# Designing a minibinder for a dynein light chain

The target is dynein light chain from Vitrella brassicaformis.

Target sequence: MAVRPIPNELKKQMQRAVIKHTDMNSELQTEVVDVVIGGIDKHAGASGVNLENASRLIKDTLDKQYGAQWHCVLGEGFSFDITAQDGSLMYCFYQGNLAILVFKC

Starting binder sequence: SNHLARKRQELAVAYDKLLYNTLSIEYNKLNLSDFTNYYKSTKAQIKKGNSPALEAKLAAALTKVQEFSAKVAHHERKKARIEADIAAIEAQ

All structures and outcomes here are computed predictions, not measurements.

1. The first mutant, L23I with F35I, is predicted to bind more weakly than the starting design, which remains the current lead. Both positions lie on the binder's first helix. Ile23 still meets target Glu9 and Leu10, but Ile35 reaches only target Met1, where phenylalanine also covered Ala2 and Val3. That reduced coverage may explain the loss.

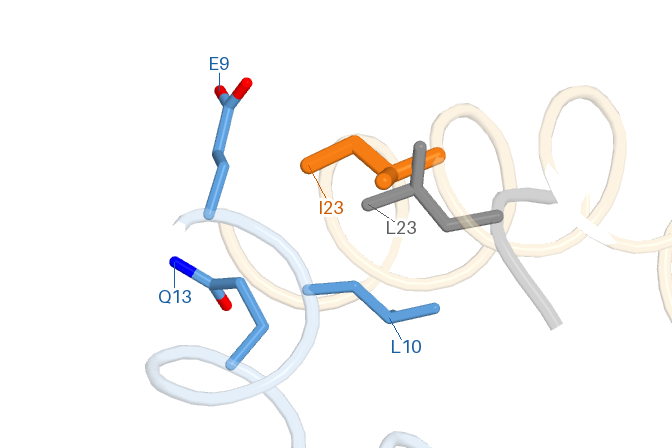
L23I beside target Glu9, Leu10 and Gln13, with the old side chain gray, the new one orange and target residues blue. Here and below, any dashes link polar atoms that lie close in one sampled model; the description keeps to bonds found in a majority of the models.

2. E10D with Y20F is predicted to be beneficial and becomes the current lead. Binder Asp10 forms a salt bridge with target Lys20, whereas the longer glutamate had no lasting partner. Phe20 gives up target Met14 but keeps Leu10, Gln13, Gln95 and Gly96. The new charge pair may help, though neither substitution is tested alone.

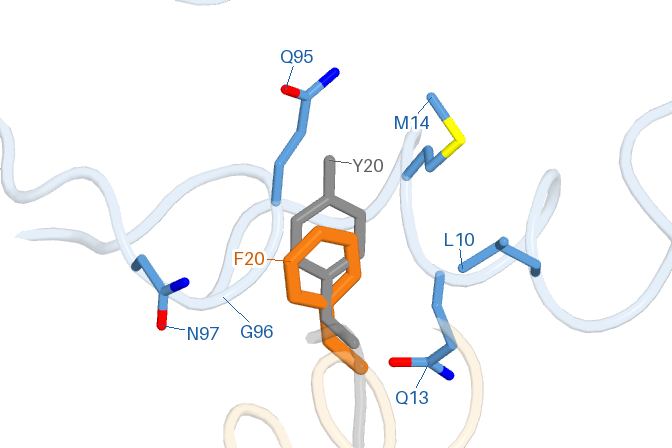
Y20F among target Leu10, Gln13, Met14, Gln95 and Gly96.

3. Combining L23A, L30I and D34L gives a large predicted loss, and the mutant cannot be placed reliably on the target. In the current lead, Leu23 rests against target Glu9, Leu10 and Gln13, while Leu30 and Asp34 engage target Arg4. Shrinking Leu23 and removing Asp34's salt bridge are both plausible causes.

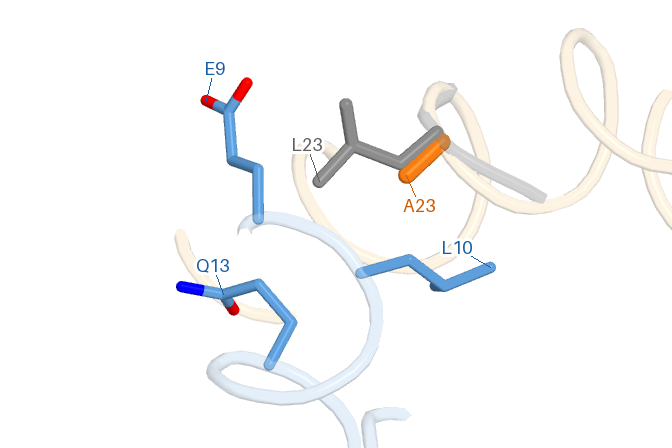
L23A overlaid on the earlier design's pose, near target Glu9, Leu10 and Gln13.

4. K17F with F20Y is predicted to diminish binding. Binder Phe17 adds target Val18 to lysine's contacts with Phe93 and Gly96, and Tyr20 trades target Gly96 for Met14. Elsewhere, binder Gln9 loses its hold on target Ile19 and Lys20, which might outweigh the added contacts.

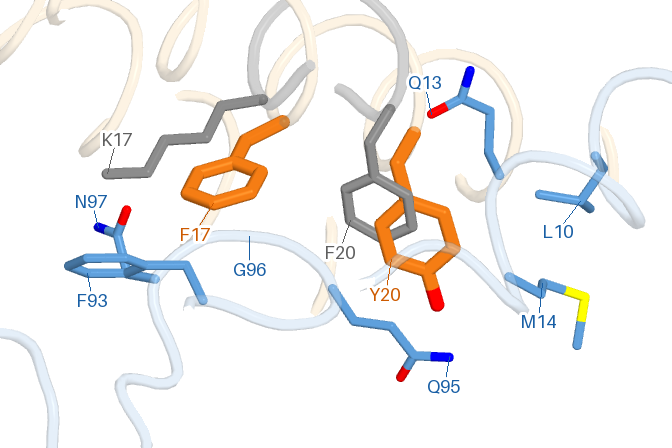
F20Y and K17F with target Leu10, Gln13, Met14, Phe93 and Gly96.

5. Predicted affinity is higher with Q9H, K17I and L30G, and all three carry forward. Binder His9 hydrogen-bonds to the backbone of target Ile19 and Lys20, where glutamine bonded only to Ile19. Ile17 keeps target Phe93 but leaves Gly96, and Gly30 replaces leucine's packing against target Arg4 with a backbone hydrogen bond. The added hydrogen bonds could contribute, but the credit belongs to the set.

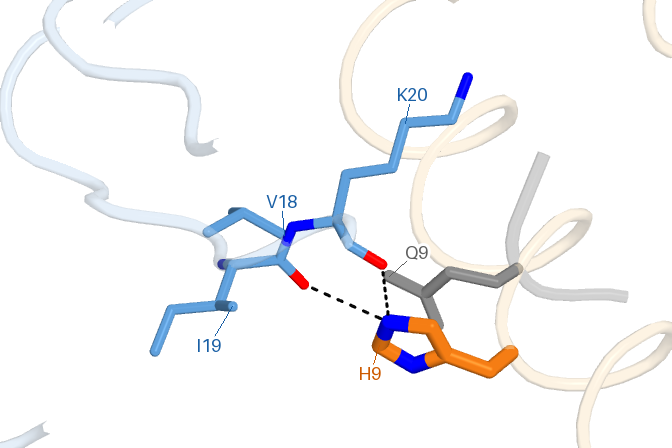
Q9H beside target Val18, Ile19 and Lys20.

6. V13W with F68L is predicted to be strongly deleterious, leaving no trustworthy binding arrangement. Binder Val13 sits against target Val18 and Lys20, where tryptophan may be too bulky. Replacing Phe68, on the binder's second helix, could also loosen the packing around target Val3.

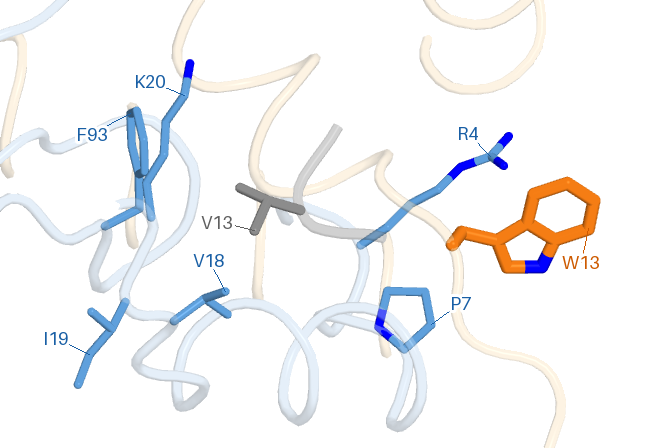
V13W overlaid on the earlier design's pose, with target Val18, Ile19, Lys20 and Phe93.

7. The mutant carrying D16T, L19Y and Y27D is predicted to bind far more weakly, and its placement is uncertain. In the current lead, Asp16 pairs with target Arg16 and Leu19 touches target Gln13. Tyr27 lies against target Arg4, Ile6, Pro7 and Leu10 and hydrogen-bonds to the Arg4 backbone. A short, charged aspartate probably suits that largely nonpolar patch poorly.

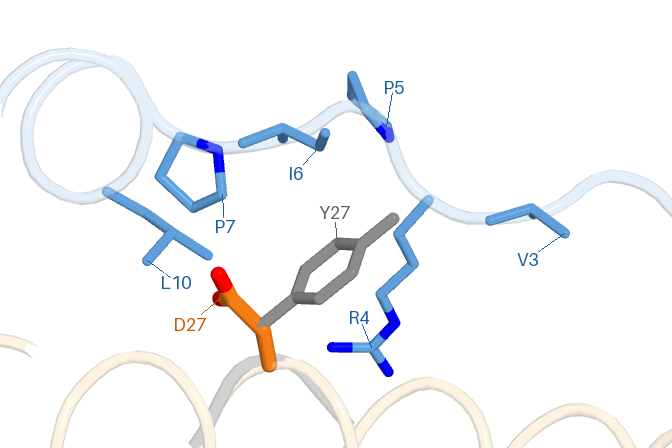
Y27D overlaid on the earlier design's pose, near target Arg4, Ile6, Pro7 and Leu10.

8. D16I with L19K is predicted to boost binding, and both join the current lead. Binder Ile16 gives up aspartate's salt bridge to target Arg16 and hydrogen bond to Gln13, but still nestles against Arg16 and Val18. Lys19 retains target Gln13 and adds a salt bridge to Glu9. A nonpolar residue at position 16 may better match the target's valine and the hydrocarbon stem of its arginine.

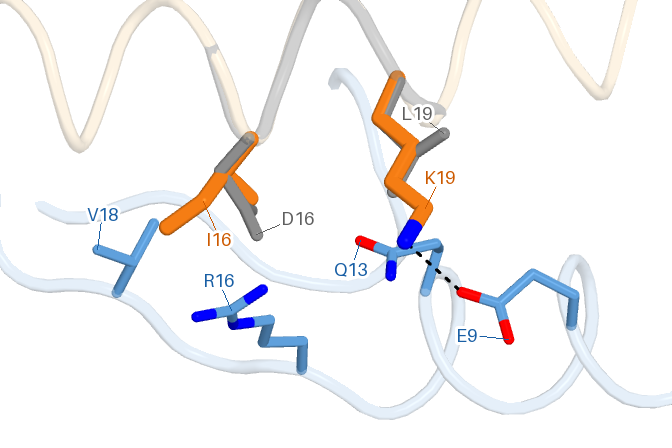
D16I and L19K with target Glu9, Gln13, Arg16 and Val18.

9. K19L with K78N is predicted to be neutral, so the current lead stays. Binder Leu19 loses the bridge to target Glu9, while Asn78, on the second helix, loses target Glu76 but keeps Asn97. Neither lysine appears essential, which suggests that Ile16 mattered more in the previous mutant.

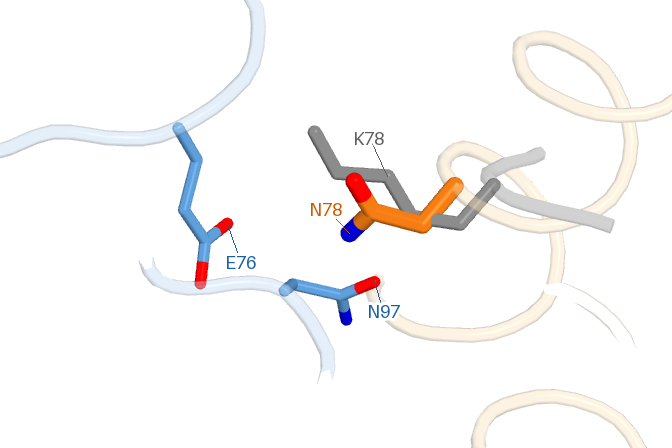
K78N beside target Glu76 and Asn97.

10. F20Y with Y38E leaves predicted affinity about the same and is not kept. Binder Tyr20 touches the same target residues as phenylalanine, and Glu38 meets target Met1 as tyrosine did. Either ring seems acceptable at position 20, hinting that the accompanying substitutions drove mutants 2 and 4.

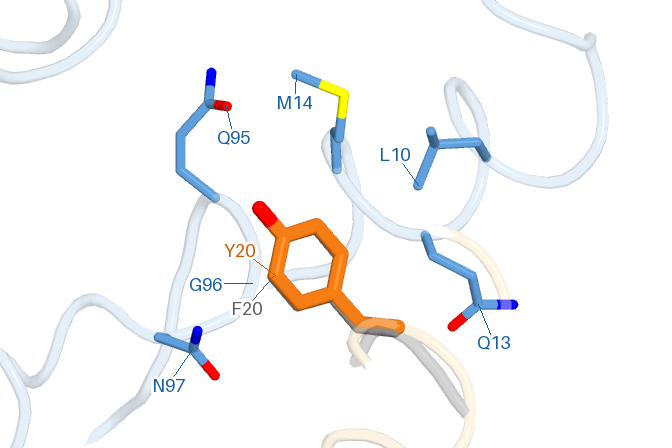
F20Y among target Leu10, Gln13, Met14, Gly96 and Asn97.

11. K19E with F35N brings a predicted loss. Binder Glu19 puts a negative charge beside target Glu9, probably turning attraction into repulsion. Asn35 hydrogen-bonds to the backbone of target Ala2 but forfeits the ring's packing across Met1, Ala2 and Val3. Either change could be responsible.

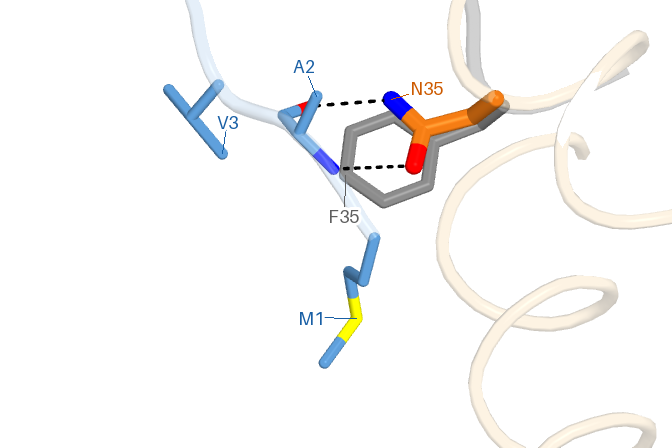
F35N beside target Met1, Ala2 and Val3.

12. With V13M and K78E, predicted affinity is much lower. Binder Met13 keeps target Val18 but loses Lys20 and Phe93, and nearby His9 loses its bond to target Ile19. Glu78 sits close to the similarly charged target Glu76. Disturbed packing and repulsion may both contribute.

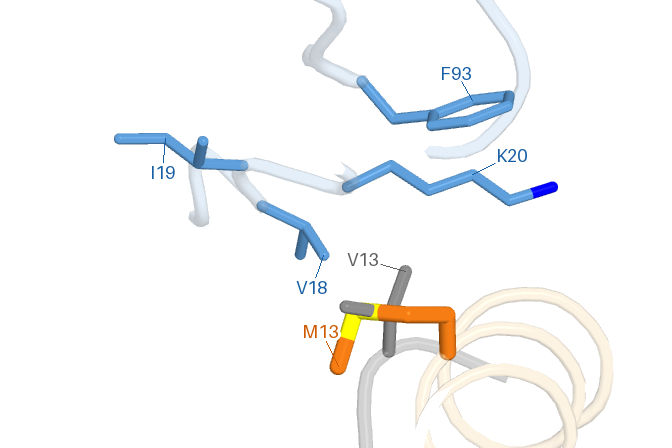
V13M with target Val18, Ile19, Lys20 and Phe93.

13. Y27F with F35P is predicted to diminish binding sharply, and no dependable complex emerges. Binder Phe27 lacks the hydroxyl that likely bonds to the backbone of target Arg4. Proline removes the ring covering the target's N-terminus and may distort the binder's helix, so the hydroxyl's own value remains unclear.

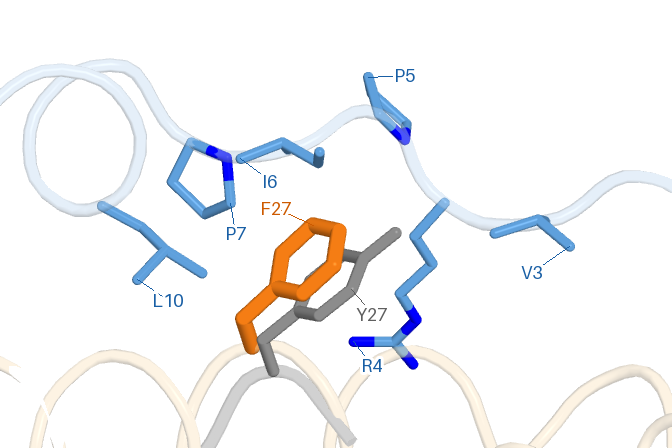
Y27F overlaid on the earlier design's pose, near target Arg4, Ile6, Pro7 and Leu10.

14. I16V with F35Y is predicted to be neutral and is set aside. Binder Val16 preserves contact with target Arg16 and Val18. Tyr35 keeps the ring's packing and adds a hydrogen bond to the backbone of target Met1, while binder Lys19 loses its salt bridge. Both positions seem to tolerate close chemical relatives.

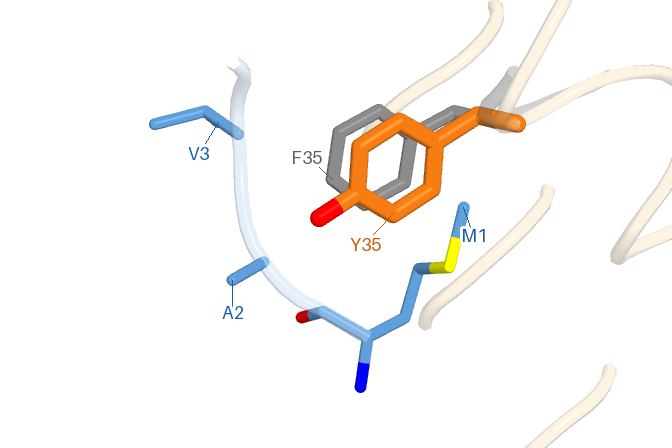
F35Y beside target Met1, Ala2 and Val3.

15. Together, R6D, H9L and Y38W are predicted to be deleterious. Binder Arg6 only grazed target His21, Asp6 has no lasting contact, and Trp38 still meets target Met1. The likeliest cause is binder Leu9, whose side chain cannot reproduce histidine's hydrogen bonds to target Ile19 and Lys20.

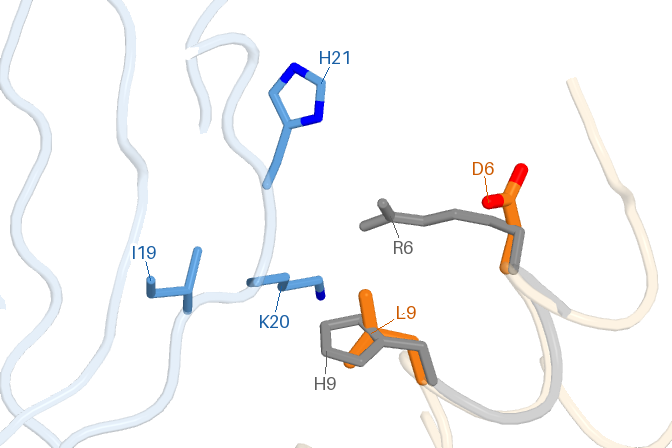
H9L and R6D near target Ile19, Lys20 and His21.

16. K19Y with D34N produces a large predicted loss, with the binder's position unresolved. The substitutions remove the charges that paired with target Glu9 and Arg4, respectively. Since leucine was tolerated at binder position 19, suspicion falls on tyrosine's bulk or the missing Asp34 charge.

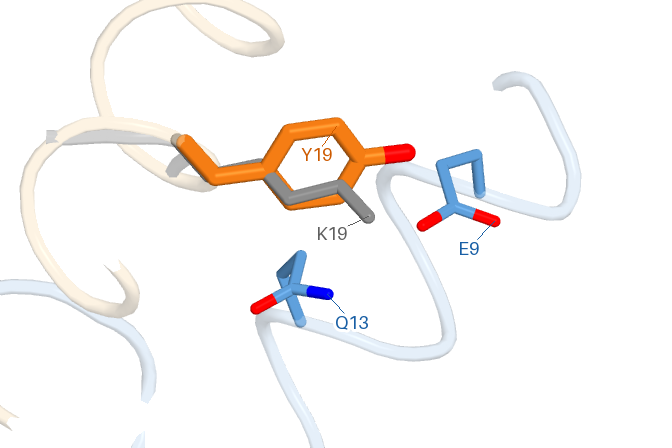
K19Y overlaid on the earlier design's pose, beside target Glu9 and Gln13.

17. A5K with Y38D makes little difference to predicted binding, and the current lead stands. Binder position 5 has no persistent target contact either way, and Asp38 still touches target Met1. Position 38 apparently does not need a ring.

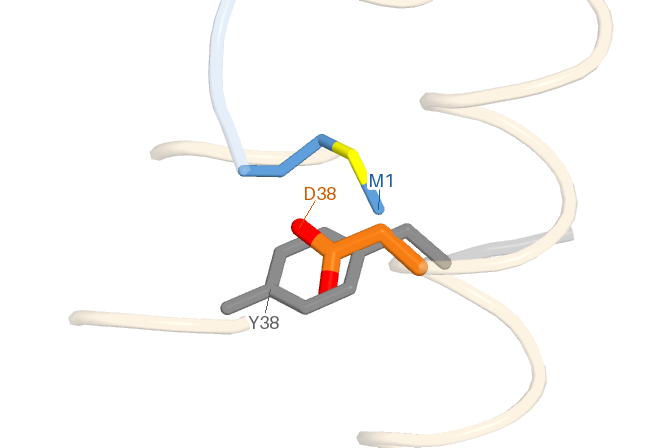
Y38D beside target Met1.

The best design overall is mutant 8, which carries Q9H, E10D, D16I, K17I, L19K, Y20F and L30G. It is predicted to bind far more tightly than the starting design, and its interface is modelled with confidence.

Final binder sequence: SNHLARKRHDLAVAYIILKFNTLSIEYNKGNLSDFTNYYKSTKAQIKKGNSPALEAKLAAALTKVQEFSAKVAHHERKKARIEADIAAIEAQ

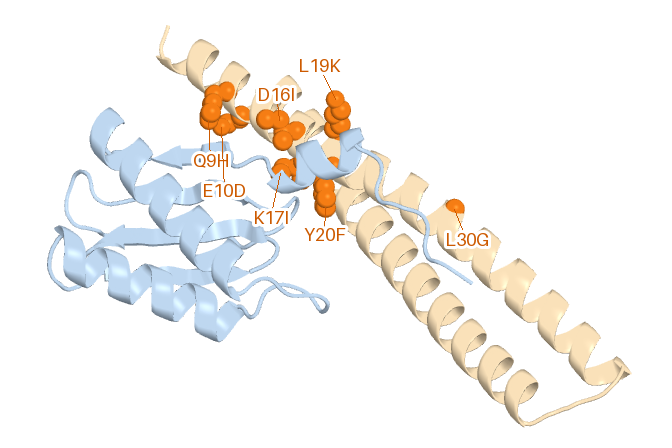
The final complex, with the target pale blue, the binder pale orange and side chains that differ from the start as orange spheres.

The predictions favor a long binder helix that holds both the target's N-terminal segment and the surface around its Val18 and Phe93. On that surface, they favor hydrogen bonding from binder His9, a compact Val13 and branched nonpolar residues at 16 and 17. Asp10 is retained, but its salt bridge is absent from the final interface. Against the target helix containing Leu10, they favor phenylalanine or tyrosine at binder position 20, leucine at 23, and lysine or leucine at 19.

Along the target's N-terminal segment, the favored binder keeps Tyr27, Gly30, Asn31 and a negatively charged Asp34 around target Arg4, with aromatic rings at 35 and 68 against target Val3. Binder position 38 is permissive. Because substitutions always came in groups, these individual preferences are inferences. With that caution, the predictions argue against larger side chains at binder position 13, stripping the rings from 27 or 35, neutralizing Asp34, and placing acids at 19 or 78, where they face target glutamates.